The target is a c-type cytochrome from an unclassified Desulfovibrio.

Target sequence: MPATWKKYGWAVAAFVALAAAQVHASSNNPLVGEKLYKESCMACHTEEPAGMMGASTALLVKRMHTVKAMKAPENKVAHMQKVLKTFSDQEITDIAVYLNGMR

Starting minibinder, 90 residues: GELRIDVFPRGPTGLSVFINPDPDPDNDLRFLYLNLRTGEVFEVPGARERYERLREVFSEEERRRALEEFLADPEARRRVLEAYRELVRQ

The predicted pose of the binder on its target:
């Protein structure tokens, strides 16, 4: 009683599942982040923003999303929110990666 | 052809300049940042998506003022258009 095709069937199914899982892999890009920071953030936060340089990427991402989602922001925070609403989630992450890697 | 140019203010010292052919059959929109203080110009990726989000955030009046500022500045026009021509040559 040959069982070879049963073993073969399991290998094919696993292979297809793994290939599908990798279709949406993305990479964070600090070069994009630098451009976005210079374009949108630097006029207020300066070239070397001491409070953000080297900070945790996760912390920076959380801070930006908090401001982006804030209700009734005032003054400078309202302006920052206006800027952050022009970015996708990936762009916010790229900015955070850039800032995390600054010296 | 002619070029379509849309401009958005980016703080007191910057302009985000979007340029495409008119007509634009290949959907080739480019996004160039200009720093008015230093003259720095560079391409920013994701032009179409950023354009759509910027249009939602900035009013027509803000955009009109930014365009007028760009058009009134021969050096800004030269720097941005030179960068644009180099991008489309590649």
């Amino acid at each position: 009683m040959p069982a070879t095709w049963k073993k073969y069937g399991w290998a094919v199914a696993a292979f297809v599942a793994l290939a599908a899982a990798q279709v949406h892999a993305s990479s964070n890009n600090p070069l994009v982040g630098e451009k976005l920071y210079k374009e949108s953030c630097m006029a207020c936060h300066t070239e070397e923003p001491a409070g953000m340089m080297g900070a945790s990427t996760a912390l920076l991402v959380k801070r930006m999303h908090t401001v982006k989602a804030m209700k009734a922001p005032e003054n400078k925070v309202a302006h920052m929110q206006k800027v952050l609403k022009t970015f996708s989630d990936q762009e916010i992450t790229d900015i955070a990666v850039y800032l995390n890697g600054m010296r | 052809g002619e070029l379509r140019i849309d401009v958005f203010p980016r703080g007191p010292t910057g302009l985000s300049v979007f340029i495409n052919p008119d007509p634009d059959p290949d959907n080739d929109l480019r996004f160039l940042y200009l720093n008015l203080r230093t003259g720095e110009v560079f391409e920013v990726p994701g032009a179409r998506e950023r354009y759509e989000r910027l249009r939602e955030v900035f009013s027509e009046e803000e955009r009109r003022r930014a365009l007028e500022e760009f058009l009134a500045d021969p050096e800004a026009r030269r720097r941005v258009l030179e960068a644009y021509r180099e991008l489309v040559r590649q």

All structures and binding effects described here come from computation rather than measurement.

We begin with Phe42Ser, in the binder's fourth strand, where the phenylalanine lies against target Lys35 and Lys38. The change is predicted to hurt badly. No reliable bound arrangement emerges, probably because serine is too small and polar to cover the hydrocarbon stems of the lysines. The starting design remains the incumbent, the best design so far and the parent of the next variant.

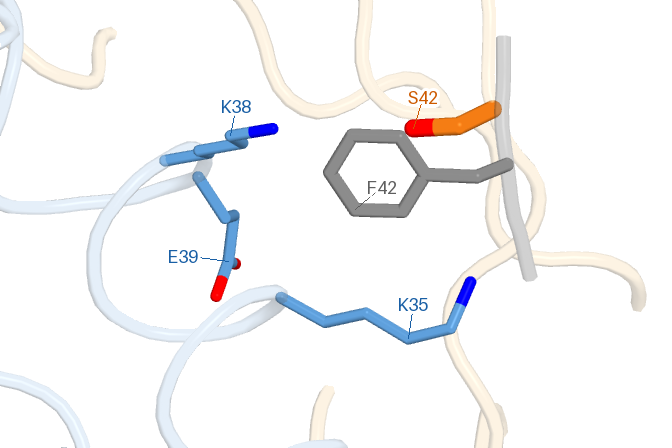
Phe42Ser, with the old side chain gray, the new one orange, and target Lys35, Lys38 and Glu39 blue. Dashes in these pictures mark polar contacts in a single prediction; some don't hold up in repeat predictions, and the text doesn't count them.

Arg53Thr alters the binder's first helix. This arginine forms a salt bridge with target Glu91, hydrogen-bonds to the Thr86 backbone and rests against Thr86, Phe87 and Ser88. The variant is predicted to bind far less strongly than the incumbent. Its placement is uncertain; threonine presumably lacks the necessary reach and charge.

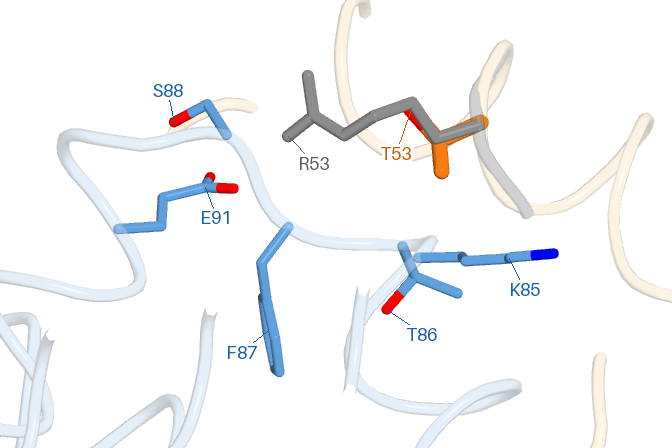
Arg53Thr, overlaid on the earlier pose, with target Thr86, Phe87, Ser88 and Glu91.

Arg50Lys lies a turn earlier, where arginine pairs with target Glu39, hydrogen-bonds to the Thr86 side chain and backbone, and touches Phe87 and Glu91. As a result of the mutation, predicted affinity drops sharply. No convincing complex forms. Lysine keeps the charge, so arginine's broad, hydrogen-bonding guanidinium group probably matters.

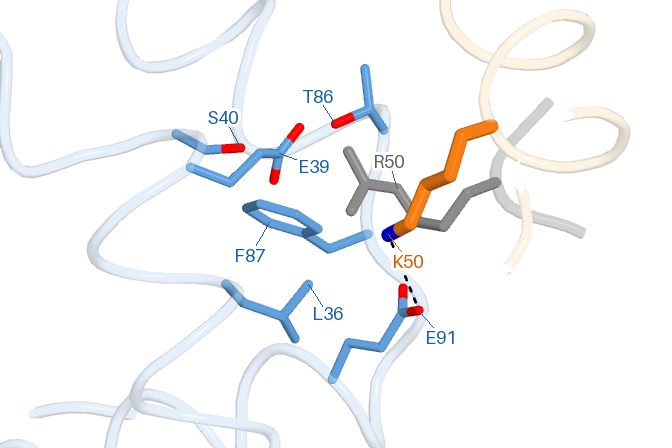
Arg50Lys with target Glu39, Thr86, Phe87 and Glu91.

Arg50Thr/Phe58Tyr replaces the same arginine along with a binder loop residue that touches target Lys82. Should both mutations be made, recognition of the target is expected to deteriorate severely. The binder cannot be placed reliably. Losing the arginine may be explanation enough, but the two effects cannot be separated.

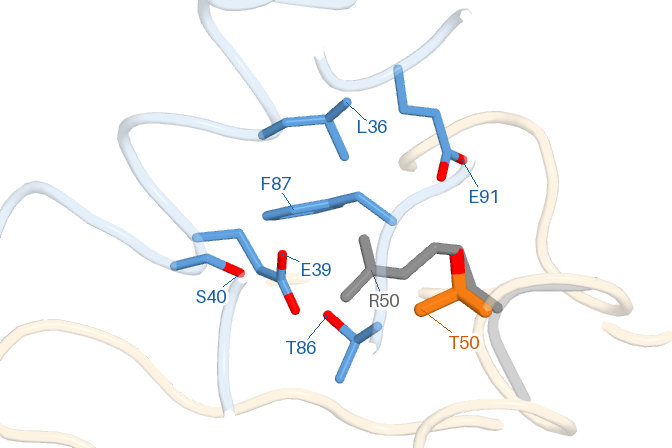
Arg50Thr, overlaid on the earlier pose, with target Glu39, Thr86 and Glu91.

Pro45Thr changes a binder loop residue resting on target Val32. In the prediction, it hurts greatly, leaving no clear binding mode. Proline may supply both a nonpolar contact and a backbone restraint that threonine cannot match.

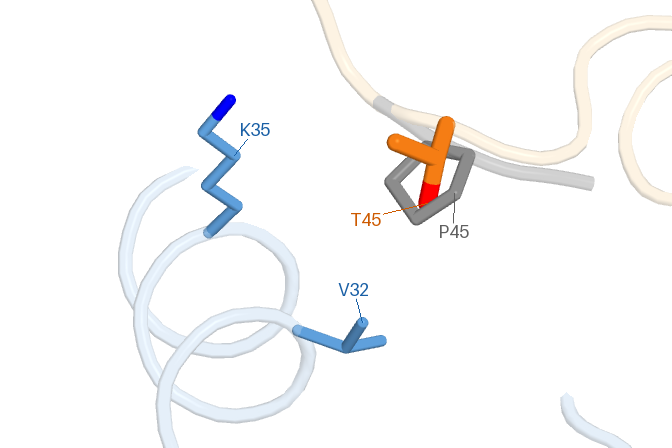
Pro45Thr with target Val32 and Lys35.

Arg50Tyr puts an aromatic ring where the binder's arginine links target Glu39 and Thr86. Modelled binding is much weaker than the incumbent's, and the geometry is unresolved. As with lysine, the likely problem is the missing guanidinium, and here the charge goes too.

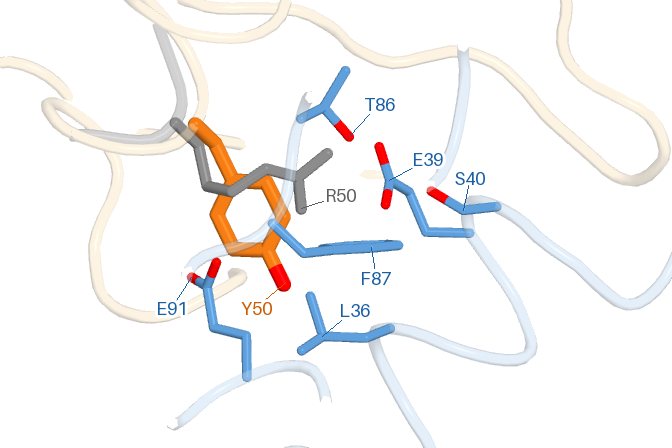
Arg50Tyr, overlaid on the earlier pose, with target Glu39, Thr86 and Phe87.

Arg53Met replaces the binder's link to target Glu91 and the Thr86 backbone with a long, nonpolar side chain. Computed affinity falls steeply, with no dependable complex. Together with threonine, this suggests that position 53 needs arginine's polar tip and that length alone is insufficient.

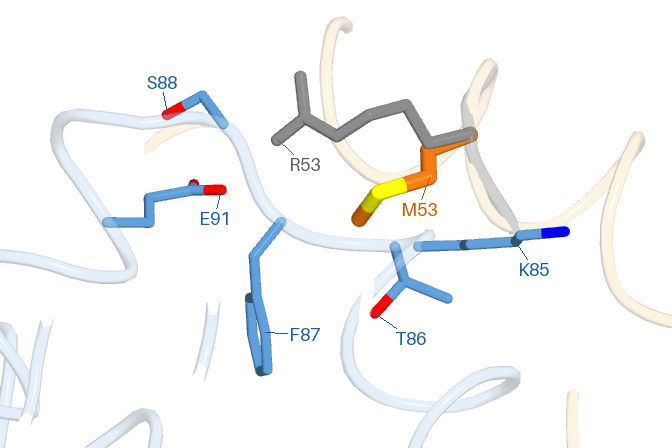
Arg53Met, overlaid on the earlier pose, with target Thr86, Ser88 and Glu91.

Arg37Glu reverses the charge of a binder loop residue that has no persistent target contact. With this mutation, recognition is predicted to improve. The glutamate makes no lasting contact either, so the contacts do not explain the gain. This variant becomes the incumbent, and Glu37 is carried forward.

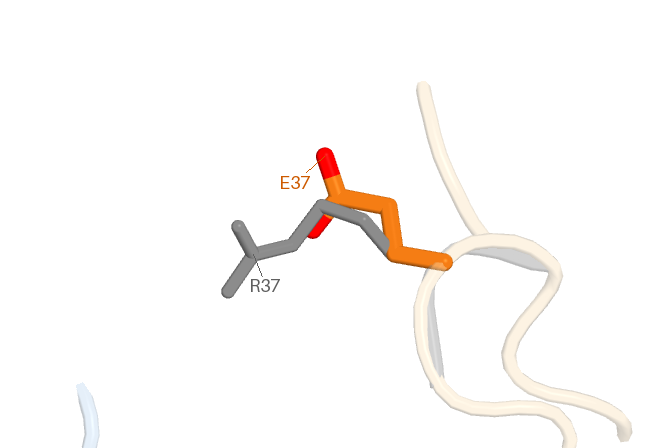
Arg37Glu, with the old binder overlaid on the new pose and no target residue close enough to draw.

Ser16Asp, in the binder's second strand, replaces a serine that hydrogen-bonds to target Glu39. The change seems, by computation, to hurt severely. No trustworthy placement results, plausibly because the new carboxylate repels that of Glu39.

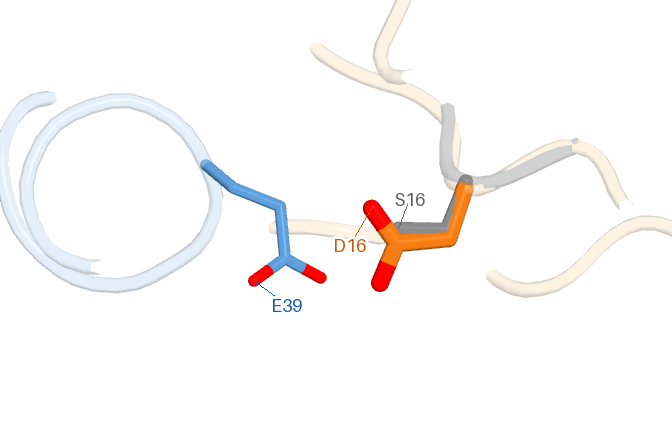
Ser16Asp, overlaid on the earlier pose, with target Glu39.

Leu29Pro/Glu86Arg alters a binder loop and the third helix, at positions without sustained target contact. The variant is predicted to bind more strongly than the incumbent and takes its place. Neither new residue engages the target steadily, but the interface adjusts. Binder Arg10 now touches and hydrogen-bonds to target Thr86, and binder Pro12 meets target Ala43. Meanwhile, binder Phe31 leaves target Glu39, and binder Arg50 loses its hydrogen bonds to Thr86. The benefit looks indirect and cannot be assigned to either mutation; both are kept.

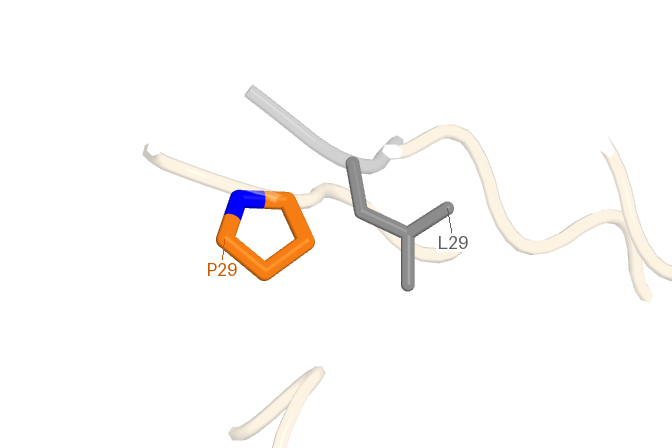
Leu29Pro, with no target residue close enough to draw.

Glu62Gln, in the binder's second helix, neutralizes the salt-bridge partner of target Lys82. As a result, predicted affinity decreases greatly, and the bound arrangement becomes uncertain. Because glutamine is nearly the same size as glutamate, the lost charge is the likely cause.

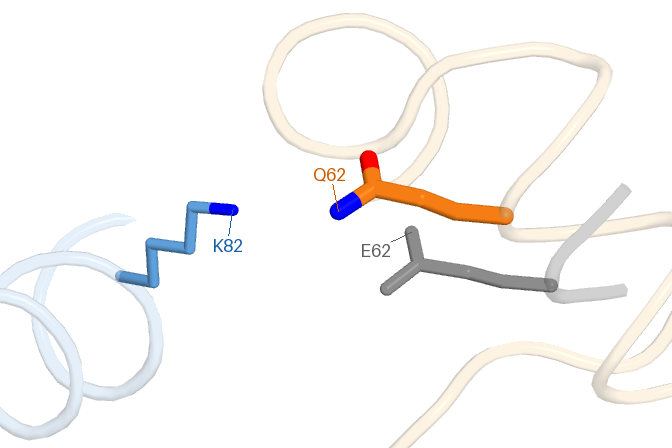
Glu62Gln with target Lys82.

Ser16Asp/Phe58Tyr changes the binder serine bonded to target Glu39 and the ring beside target Lys82. Should this pair be introduced, modelled recognition will deteriorate sharply. No credible complex appears. Ser16Asp was already damaging alone in an earlier incumbent, so this tells us little about tyrosine at position 58.

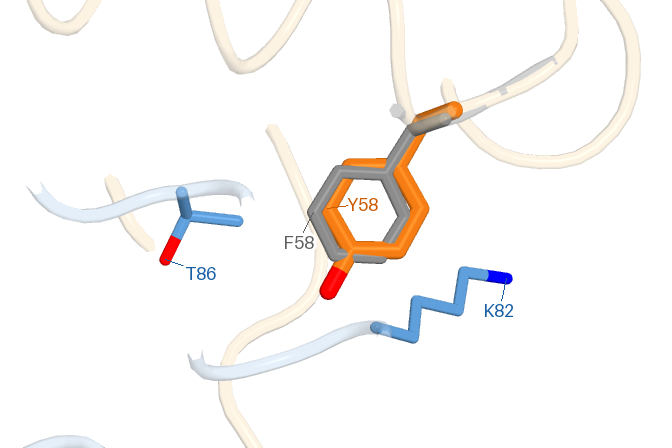
Phe58Tyr, overlaid on the earlier pose, with target Lys82 and Thr86.

Phe42Pro removes a binder ring that now covers target Lys35, Lys38 and Glu39. The change is predicted to do great harm, with no well-defined binding mode. As with serine, the lost surface probably matters, and proline may also distort the strand.

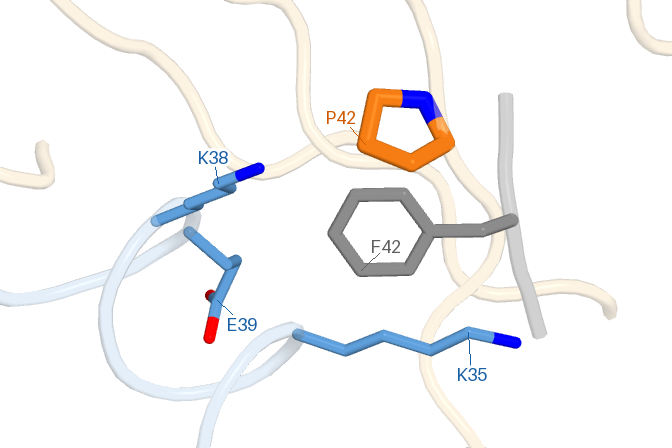
Phe42Pro with target Lys35, Lys38 and Glu39.

Pro45Met/Val57Asp replaces the binder proline on target Val32 and a first-helix valine nestled against target Lys82, Lys85 and Thr86. The variant is expected to bind far more weakly than the incumbent. Its position on the target is unresolved. A looser loop, the cost of partly burying aspartate, or both could be responsible.

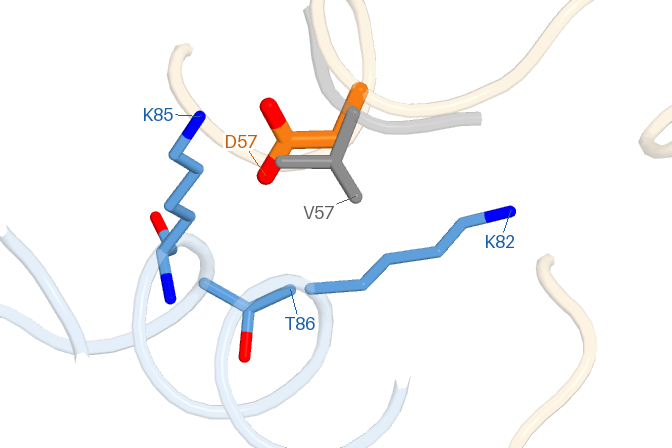
Val57Asp, overlaid on the earlier pose, with target Lys82, Lys85 and Thr86.

Arg53Met returns in the current incumbent, where the arginine still bonds to target Glu91 and the Thr86 backbone and touches Phe87 and Ser88. Predicted affinity again plunges, with no reliable placement. The intervening mutations apparently do not make these polar interactions dispensable.

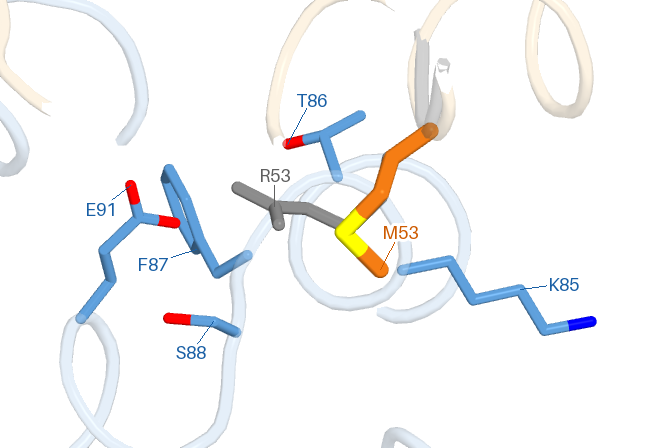
Arg53Met, overlaid on the earlier pose, with target Thr86, Phe87, Ser88 and Glu91.

Leu54Phe enlarges a residue in the binder's first helix that leans on target Thr86. With this mutation, recognition is expected to improve. The ring also lies against Thr86, perhaps covering it more fully. Binder Ser16 loses its hydrogen bond to target Glu39, suggesting that Ser16Asp suffered more from added charge than from a missing bond. This variant becomes the incumbent.

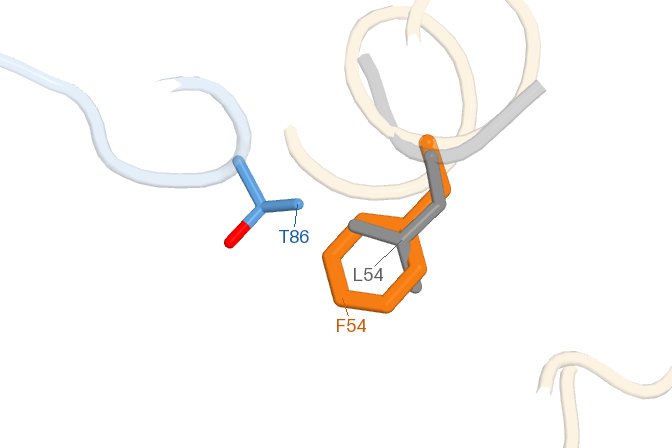
Leu54Phe with target Thr86.

Phe54Gln exchanges that ring on target Thr86 for a polar amide. The change is predicted to hurt badly. Glutamine still touches Thr86, but the binder shifts. Its Pro12 meets target His79, its Tyr33 meets target Leu36, and its Ser16 regains the bond to Glu39. However, binder Arg10 loses its salt bridge to Glu39 and its hydrogen bonds to target Ser40 and Thr86. A hydrophobic residue at position 54 probably helps seat the binder so that Arg10 can engage.

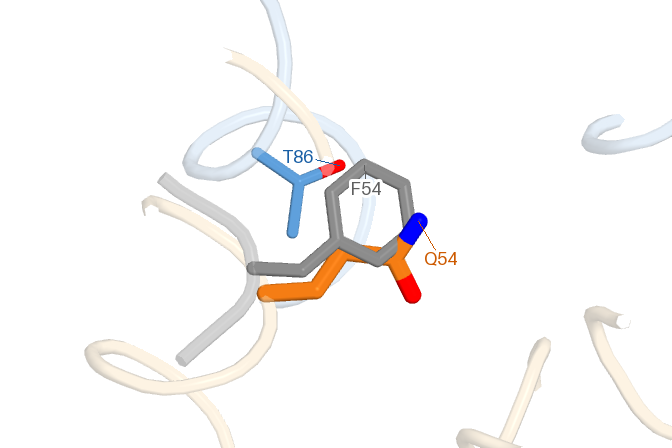
Phe54Gln with target Thr86, the old binder overlaid on the new pose.

The best design is therefore Leu29Pro/Arg37Glu/Leu54Phe/Glu86Arg, which has a confidently modelled interface and is predicted to bind far better than the start.

Final sequence: GELRIDVFPRGPTGLSVFINPDPDPDNDPRFLYLNLETGEVFEVPGARERYERFREVFSEEERRRALEEFLADPEARRRVLEAYRRLVRQ

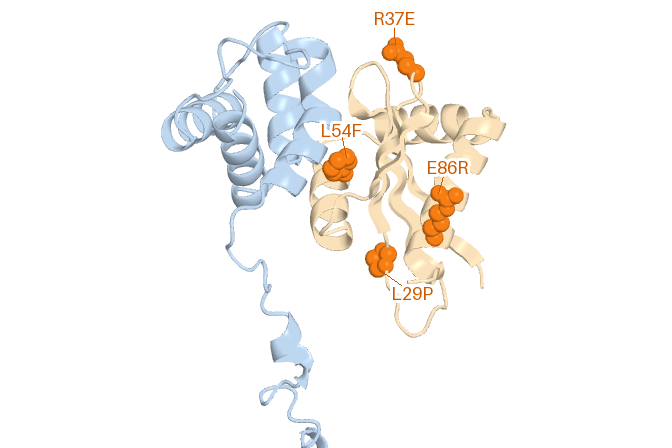
The final complex, with the target pale blue, the binder pale orange, and side chains that differ from the start as orange spheres.

Against this target, the predictions favor a binder that matches the charges on its helices. Arginines at binder positions 10, 50 and 53 together engage target Glu39 and Glu91 and hydrogen-bond to Ser40 and Thr86. Acidic residues answer the target's lysines, with binder Glu62 facing Lys82 and binder Glu40 facing Lys38. The roles of Arg10 and Glu40 rest on modelled contacts, since neither is mutated.

The predictions also favor nonpolar packing: binder Phe42 across target Lys35, Lys38 and Glu39, binder Pro45 on target Val32, and binder Phe54, Val57 and Phe58 over the patch formed by target Lys82, Lys85 and Thr86. At position 54, phenylalanine is preferred to leucine and strongly preferred to glutamine. Away from the interface, binder Glu37 and the Pro29/Arg86 pair are favored for reasons that remain unclear.

The binder changes to avoid, by these predictions, are replacing Arg50 even with lysine, removing the charge at 53 or 62, placing an acid at 16 beside target Glu39, and trading the rings at 42, 45 or 54 for polar side chains. Proline in the strand at position 42 is likewise disfavored.